Mutating an antibody Fv against a Triticinae PSMD12/CSN4-like protein

The target was a PSMD12/CSN4-like N-terminal domain-containing protein from Triticinae, possibly just one domain of it.

Target sequence: MLSGIGLDSEIKMLDDTNKLSKCVQIARLYLEDDDAVNAEAFINKASFLVTNSNQEVLNLQYKVCYGRILDLKSCTSILCYLSN

Starting Fv, numbered sequentially along each chain: VH: QVQLLESGGKLVKPGGSLRLSCAASGFTFSNNSMIWIRQAPGKGLEWISYIYAITGRPIYADSLMGRFTISRDNAKNSLYLQMNSLRTEDTAVYYCARDPLTPKLDDDDDDKYAHWGQGTLVTVSS VL: DIVMTQSPLSLPVTPGEPASISCRSSQSLLDSDGFSLIEWYLQKPGQSPQLLIYLDDERASGVPDRFSGSGSGTDFTLKISRVEAEDAGVYYCMQHSSTPFTFGGGTKVEIK

Structure prediction before any mutation:
């Protein structure tokens, strides 16, 4: 556990990765309840973080969340994004 | 070049209605959540409405009291604000903007920065 | 609604000197969504607002390194390390963490 402040660059890098992971996890929980609106809010927050991320697994999880939001929207009856 | 071009602002009487438009170009409109903001003369910025890119769900500032409706037409690359029951305190320059925090499936990314139109003036006066 | 309070209201600055603008939220932004999302905007005279900082501390494209954002919870700061003449205008913070999204009242930076 970090107990102090003074590691500016390392704290920022860990903080950005933690923010991305938390946004994706929260979006997944909302999607378990079919709540696309709240899931989209967290995927929006993650959008810049994923662009700058080297975390390939998190980046794929983000894309899966995005695809599930598309599937749940009332105007879309086709699951074309997941068929790839 | 990202461009957002508001139109429809004019003088209307209290109680009237008005529809504002925002024409978008230079980016993939359907991937971007969009925002309306207003600025009364000599005053600061006030967020008034937001529409999500994917779900299309609108969100409104509480102060609007249900009088305004945001909508989008992705086929026309256009954002709209329908304003009803207008009051003198609705007098402002109305800006449309895109949200830099917008979900996307990658590919040819547009730039990721908020971009605001030039604004359109709505004057509500007897 | 979360109220964003900016200080100072007006900030005269000599070119080349640092400037600091404060923004405080009426409740912790971490408590509303679990994350704080502060954006900073500059409205130059006669122009539309432009984004300077988003995600608390990320500079928008084309924004010089002299601009930096910091803060957490309820207290947020925009710093300009060396103010230039083109930095004049009204600066706004906005919380993008919890709906409805709300702006601060603005800080007018004047070059003296």
């Amino acid at each position: 556990m970090l107990s102090g402040i003074g590691l500016d660059s390392e704290i920022k890098m860990l903080d950005d990765t933690n923010k991305l992971s938390k946004c994706v996890q929260i979006a997944r929980l909302y999607l378990e309840d079919d709540d696309a609106v709240n899931a989209e809010a967290f995927i929006n927050k993650a959008s810049f973080l994923v662009t700058n991320s080297n975390q390939e697994v998190l980046n794929l999880q983000y894309k899966v969340c995005y695809g599930r939001i598309l599937d749940l929207k009332s105007c879309t009856s086709i699951l074309c994004y997941l068929s790839n | 070049q990202v461009q957002l071009l508001e139109s429809g602002g004019k003088l209307v009487k209290p109680g009237g209605s008005l529809r504002l438009s925002c024409a978008a170009s230079g980016f993939t409109f359907s991937n971007n959540s969009m925002i309306w903001i207003r600025q009364a003369p000599g005053k600061g910025l006030e967020w008034i409405s937001y529409i999500y890119a994917i779900t299309g769900r609108p969100i409104y500032a509480d102060s609007l009291m249900g009088r305004f409706t945001i909508s989008r037409d992705n086929a026309k690359n256009s954002l709209y604000l329908q304003m009803n029951s207008l009051r003198t305190e609705d007098t402002a320059v109305y800006y449309c903007a895109r949200d830099p925090l917008t979900p996307k499936l990658d590919d040819d990314d547009d730039d990721k920065y908020a971009h605001w139109g030039q604004g359109t003036l709505v004057t509500v006066s007897s | 609604d979360i109220v964003m309070t900016q200080s100072p209201l007006s900030l005269p600055v000599t070119p080349g000197e640092p400037a600091s603008i404060s923004c405080r939220s009426s409740q912790s932004l971490l408590d509303s969504d679990g994350f704080s999302l502060i954006e900073w905007y500059l409205q130059k005279p006669g122009q539309s607002p432009q984004l300077l900082i988003y995600l608390d501390d990320e500079r928008a494209s084309g924004v010089p390194d002299r601009f930096s954002g910091s803060g957490s919870g309820t207290d947020f700061t925009l710093k300009i390390s060396r103010v230039e003449a083109e930095d004049a205008g009204v600066y706004y913070c906005m919380q993008h963490s919890s709906t409805p999204f709300t702006f601060g009242g603005g800080t007018k930076v004047e070059i003296k």

All structures and binding outcomes here came from computation, and none was measured.

The first variant combined heavy L101M/P103A with light D33N and was predicted to impair binding. It could not be placed reliably on the target. In the starting design, heavy P103 had rested against target I43, N44 and Y66, while heavy L101 only grazed the surface. Light D33 had touched target F42 and formed a salt bridge with K45, which neutral asparagine cannot do. Any of the mutations could have been responsible, and the starting design remained the incumbent.

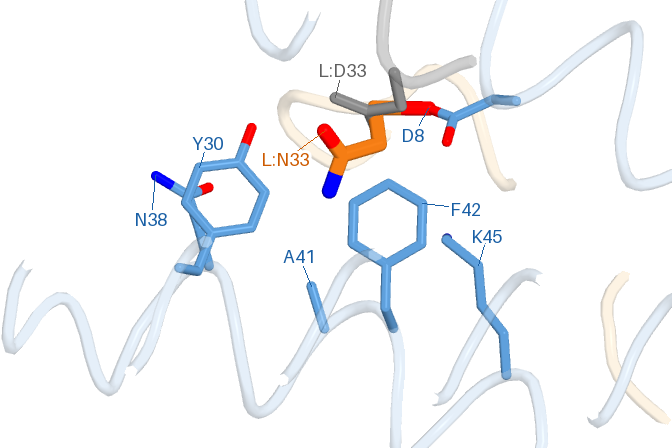
Light D33N near target F42 and K45, with the old side chain gray, the new one orange and target residues blue. Only one of the repeated predictions is pictured each time, with dashes for its possible hydrogen bonds; the text goes by what most predictions agree on, which may be fewer bonds.

With heavy L101Y and light E58W, predicted affinity fell, and no dependable binding mode emerged. Heavy L101 had brushed target N44, S47 and F48, and light E58 had lain against the same F48. Two large aromatic rings may have crowded this patch.

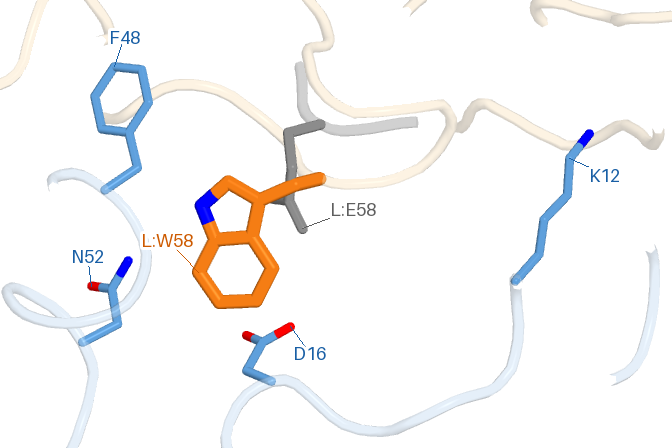
Light E58W with target K12, D16, F48 and N52.

Heavy Y52F/L101V/K112L sent computed binding down. Heavy Y52, in CDR-H2, had covered target E40, A41 and N44, and heavy K112, in CDR-H3, had met target T51. The variant removed a hydroxyl and a charge and shortened heavy 101, but its placement was too uncertain to show which change mattered.

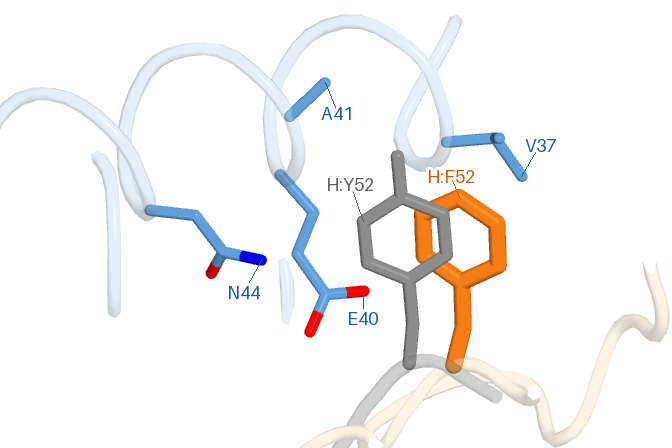
Heavy Y52F, overlaid on the incumbent's pose, with target V37, E40, A41 and N44.

Heavy I54G/K104F together with light E58D was predicted to destabilize the complex. Heavy I54 had nestled among target E40, Y66, I69, L70 and K73, with its backbone hydrogen-bonded to E40 and K73. Glycine leaves that largely hydrophobic site empty and loosens the backbone, making it a plausible cause. However, heavy K104, at the fringe of target Y62 and Y66, and light E58 changed too, and no reliable structure was obtained.

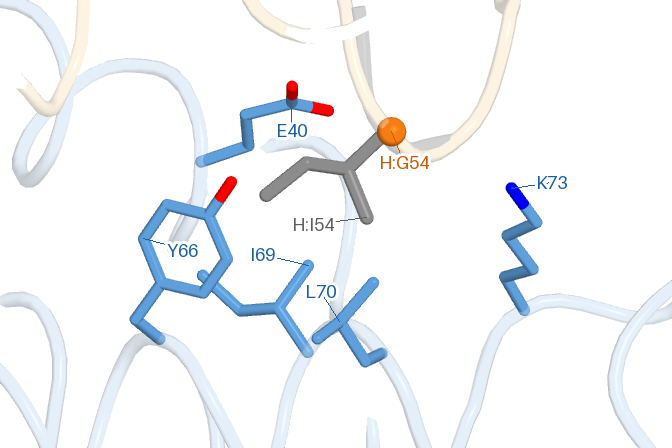
Heavy I54G, overlaid on the incumbent's pose, with target E40, Y66, I69, L70 and K73.

Heavy L105V alone left predicted affinity about the same. This CDR-H3 leucine had reached target K63 and Y66, whereas the shorter valine touched only Y66. The K63 contact apparently contributed little, and the incumbent kept its leucine.

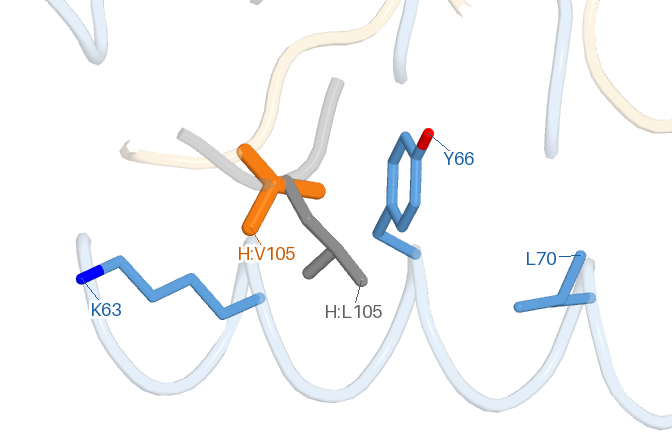
Heavy L105V with target K63, Y66 and L70.

For heavy I54R/P103S/K104A, the predicted effect was negative, and the Fv found no well-defined position. Arginine would bring a positive charge to the site lined by target I69 and L70, close to the like charge of K73. Serine would give up the proline ring that had lain against target Y66 and stiffened CDR-H3. Both were reasonable suspects, though neither was separated from the other or from heavy K104A.

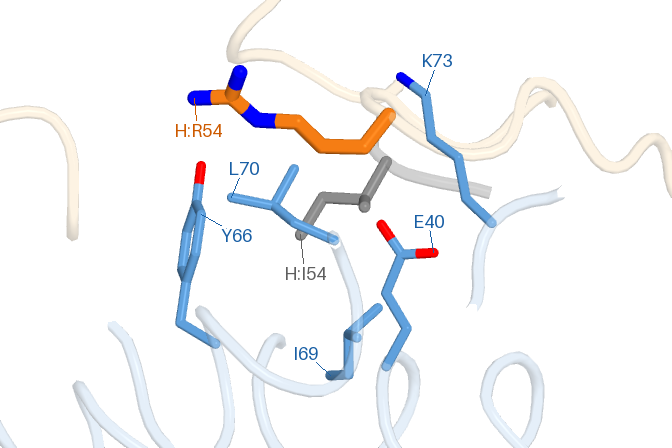
Heavy I54R, overlaid on the incumbent's pose, with target E40, Y66, I69, L70 and K73.

Heavy I54L was predicted to improve binding and became the incumbent. Leucine preserved the backbone hydrogen bonds to target E40 and K73 and still sat against E40, Y66, I69 and L70. It no longer leaned on K73, and heavy P103 lost touch with target I43, so the contacts did not explain the gain. Leucine branches farther from the backbone than isoleucine and may simply have fitted more comfortably.

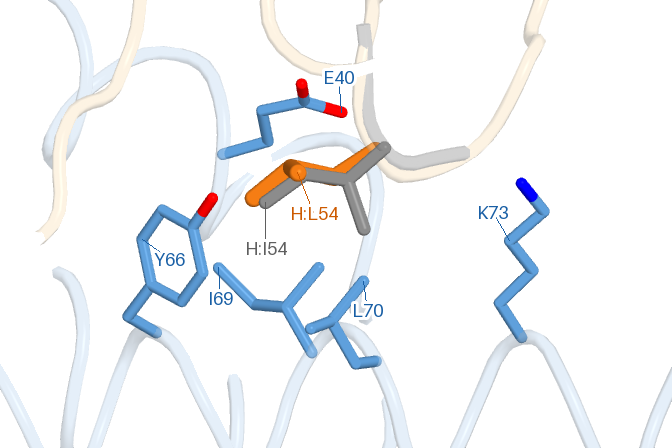
Heavy I54L with target E40, Y66, I69, L70 and K73.

Computed binding went down when heavy A53N was paired with light L37I. Heavy A53 had hydrogen-bonded to target E40 through its backbone, and light L37 had lain against target K45. A larger side chain at heavy 53 might have disturbed the loop, or the altered branching at light 37 might have fitted poorly. The modelled complex was too uncertain to decide.

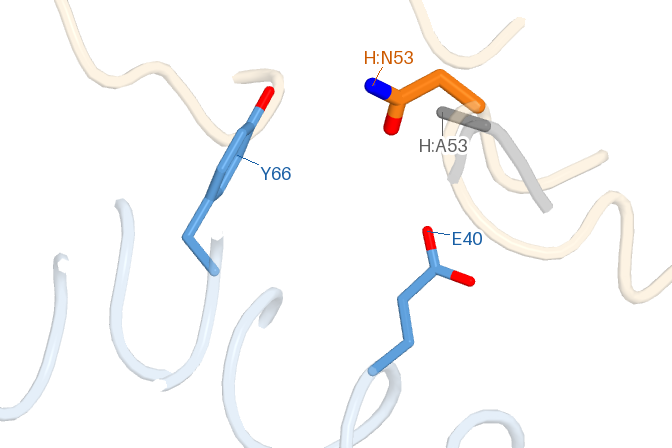
Heavy A53N with target E40 and Y66.

Predicted affinity rose with heavy G56E, which was carried forward. The glycine had made no lasting contact with the target. Glutamate reached target K73, lying along it and forming a salt bridge. Because this was a single mutation, the gain could reasonably be attributed to pairing an acid with that lysine.

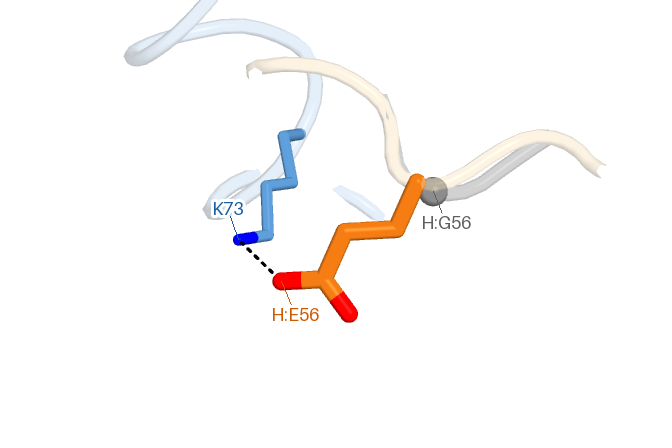
Heavy G56E with target K73.

Heavy S33N/L101N was predicted to impair binding. Both positions had been marginal, and both made new contacts: heavy N33 hydrogen-bonded to target N44, while heavy N101 made a backbone hydrogen bond to target S47 and touched F48. Elsewhere, heavy P100 met target F48 and the light S97 backbone bonded to K45. But light L37 lost target K45, and light E58 left F48 and came close to the like charge of target D16. Those costs, perhaps along with stripping water from the new amides, seemed to outweigh the added bonds.

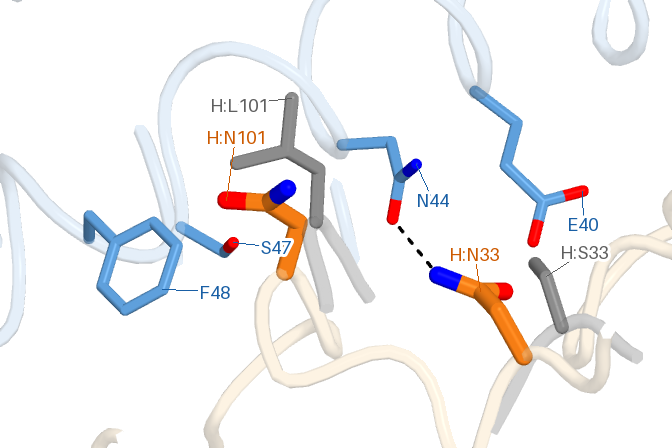
Heavy S33N/L101N with target E40, N44, S47 and F48.

With heavy N31L/Y52A/T55N, predicted affinity fell sharply, and no credible arrangement was found. Heavy N31 had only skimmed target Y66, but the Y52 ring had covered target E40 and A41. Heavy T55 had fitted against target A36, V37 and E40, hydrogen-bonding to E40 through both backbone and side chain. Changing these two CDR-H2 residues together probably undermined the grip around E40.

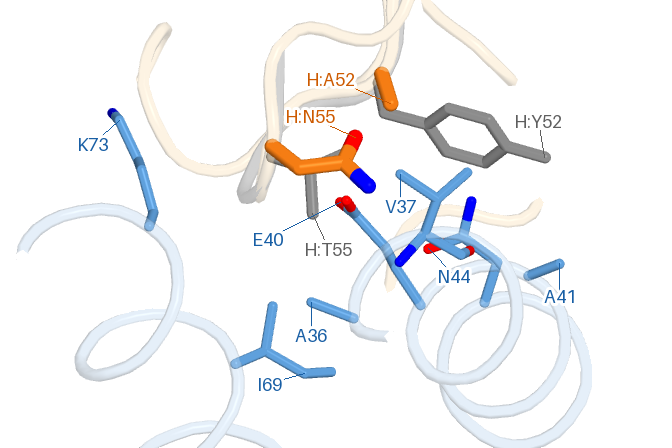
Heavy Y52A/T55N, overlaid on the incumbent's pose, with target A36, V37, E40, A41, N44, I69 and K73.

Heavy Y52R by itself was predicted to destabilize the complex severely, leaving its geometry unresolved. Arginine might seem a natural partner for target E40, but the tyrosine had been providing a broad, flat surface against E40 and A41. A flexible, charged side chain probably could not replace that fit. The earlier variants with phenylalanine or alanine here were consistent with a preference for tyrosine, although both carried other mutations.

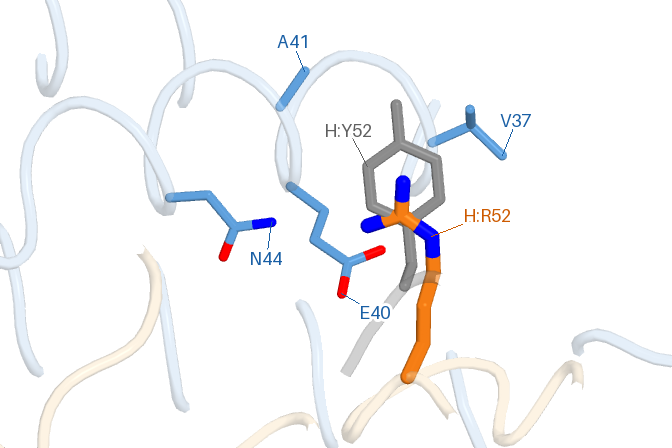
Heavy Y52R with target V37, E40, A41 and N44.

Light Y54W, a framework mutation, made essentially no difference to computed binding. Tryptophan lay against target F48 as tyrosine had, and heavy L101 settled against target N44. Either ring appeared to suit F48, and the incumbent was unchanged.

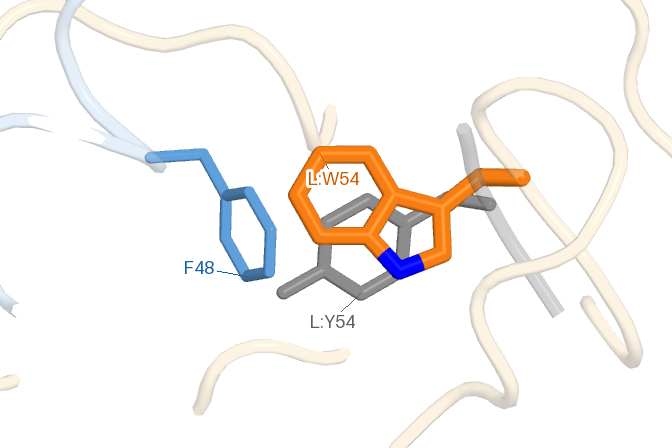
Light Y54W with target F48.

Light D33Y/I38V/Y54W was predicted to stabilize the complex, and all three mutations entered the incumbent. Position 33, in CDR-L1, gave up its salt bridge to target K45, but the tyrosine kept the F42 contact and extended to target I26. The neighboring light G34 gained a backbone hydrogen bond to target K19. Light W54 still met target F48, and light 38 stayed clear of the target. Since Y54W had been neutral alone, better coverage of the hydrophobic I26 and F42 patch was the likeliest explanation, though D33Y was never isolated. Asparagine, tried here earlier, would have sacrificed the charge without offering a ring.

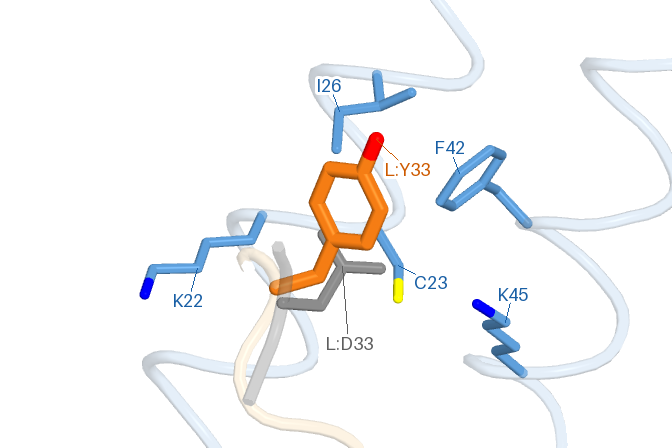
Light D33Y with target K22, C23, I26, F42 and K45.

The predicted effect of heavy A53H/T55W/L105Y was strongly negative. Heavy A53 and T55 had both hydrogen-bonded to target E40, with T55 close against A36 and V37, while heavy L105 had met target K63 and Y66. Each was replaced by a bulkier ring. Crowding of CDR-H2 was a likely cause, but there was no trustworthy structure to confirm it.

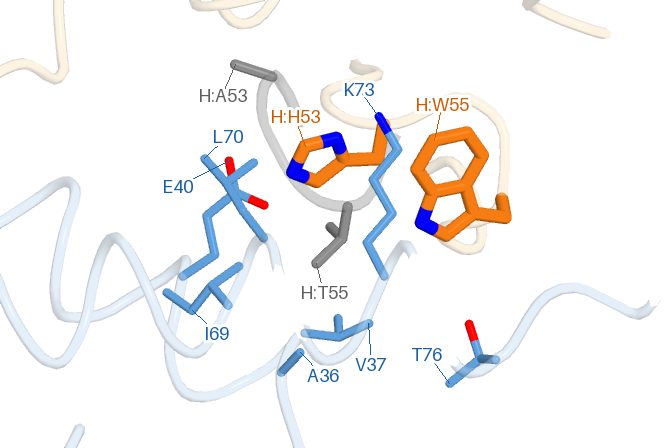
Heavy A53H/T55W, overlaid on the incumbent's pose, with target A36, V37, E40, I69, L70 and K73.

Computed binding went up with heavy R57S/A114S, and both mutations were kept. Serine at heavy 57 touched target V37 just as arginine had, and heavy 114 made no persistent target contact in either form. The contacts offered no explanation. Removing a long, charged side chain beside a valine may have helped, as might an indirect effect on CDR-H3.

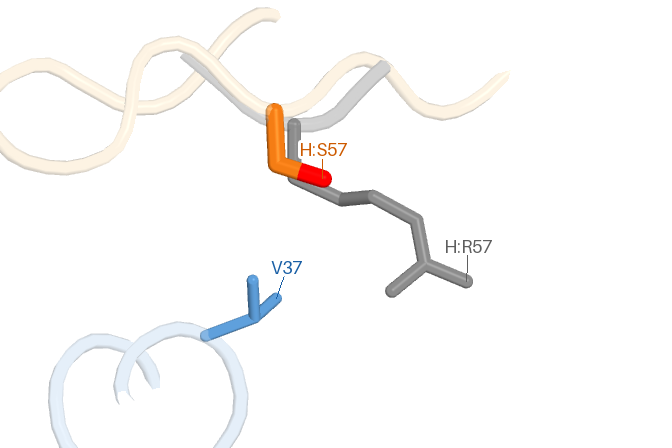
Heavy R57S with target V37.

Light L55A/E58K, in CDR-L2, was predicted to impair binding. Both new residues still touched target F48, and light F35 joined them. In CDR-H3, the backbone hydrogen bond to target S47 passed from heavy T102 to L101, and heavy L105 lost target K63. Alanine may have covered F48 less well than leucine, and lysine may have been unwelcome near target K12, but the two effects could not be separated.

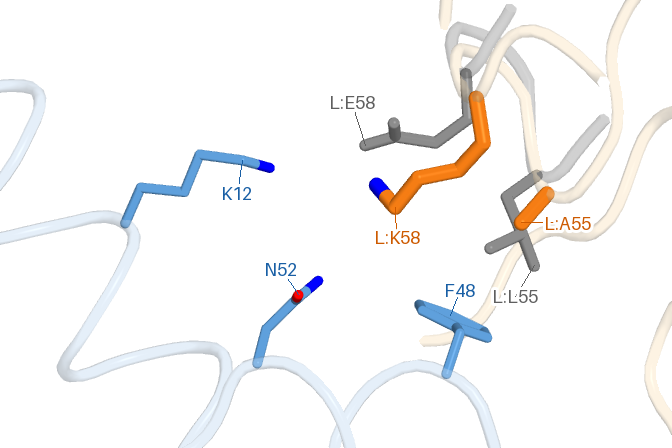
Light L55A/E58K with target K12, F48 and N52.

Heavy S33N/L101I/L105V brought a steep drop in predicted affinity, with no convincing placement of the Fv. Heavy S33 had been at the edge of target E40 and N44, and heavy L101 at the edge of N44, K45 and S47. Heavy L105V had been neutral on the starting design, so suspicion fell mainly on the other two mutations. Every variant altering heavy 33 or 101 had lowered computed binding, though always in combination with other changes.

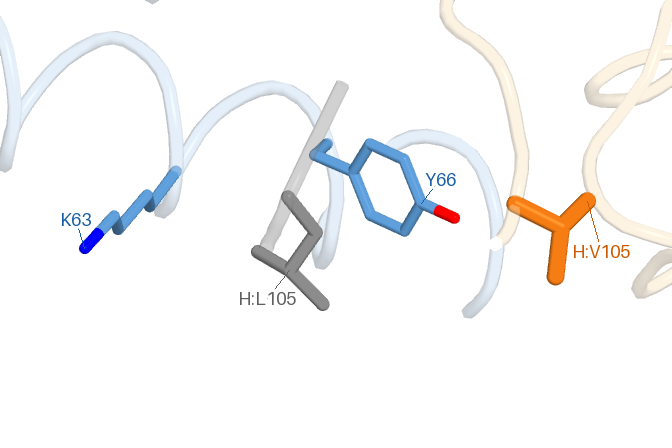
Heavy L105V, overlaid on the incumbent's pose, with target K63 and Y66.

The best design overall carried heavy I54L/G56E/R57S/A114S and light D33Y/I38V/Y54W. It was predicted to bind far better than the starting Fv, with moderate confidence in the modelled interface.

Final sequence: VH: QVQLLESGGKLVKPGGSLRLSCAASGFTFSNNSMIWIRQAPGKGLEWISYIYALTESPIYADSLMGRFTISRDNAKNSLYLQMNSLRTEDTAVYYCARDPLTPKLDDDDDDKYSHWGQGTLVTVSS VL: DIVMTQSPLSLPVTPGEPASISCRSSQSLLDSYGFSLVEWYLQKPGQSPQLLIWLDDERASGVPDRFSGSGSGTDFTLKISRVEAEDAGVYYCMQHSSTPFTFGGGTKVEIK

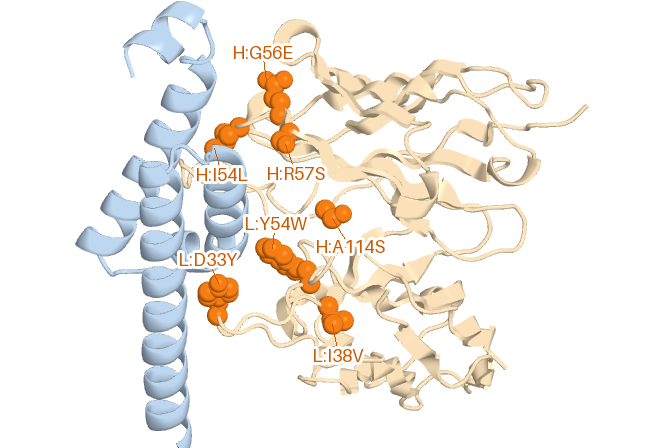
The final complex, with the target pale blue, the binder pale orange and side chains that differ from the start as orange spheres.

Against this helical surface, the predictions favored a close-fitting CDR-H2 around target E40. That meant tyrosine at heavy 52, small residues at heavy 53 and 55 preserving the hydrogen bonds to E40, and leucine at heavy 54 against target Y66, I69 and L70. An acid at heavy 56 suited target K73, and serine sufficed at heavy 57. Nearby, heavy Y50 hydrogen-bonded to target N44. CDR-H3 met target Y66 through heavy P103 and an aliphatic residue at 105, and bonded to target S47 and Y62 through its backbone.

On the light chain, the predictions favored nonpolar cover: an aromatic residue at 33 over target I26 and F42, F35 against target K19, C23, K45 and L49, and tyrosine or tryptophan at 54 alongside L55 and E58 on target F48. Light D31 supplied the salt bridge to target K45 in the final model.

The clearest thing to avoid was arginine in place of heavy Y52. On weaker evidence from combined mutations, the predictions also disfavored glycine or arginine at heavy 54, larger residues at heavy 53 and 55, and replacement of heavy S33, L101, P103 or light E58. New hydrogen bonds did not guarantee higher predicted affinity when existing contacts were lost and like charges drew together.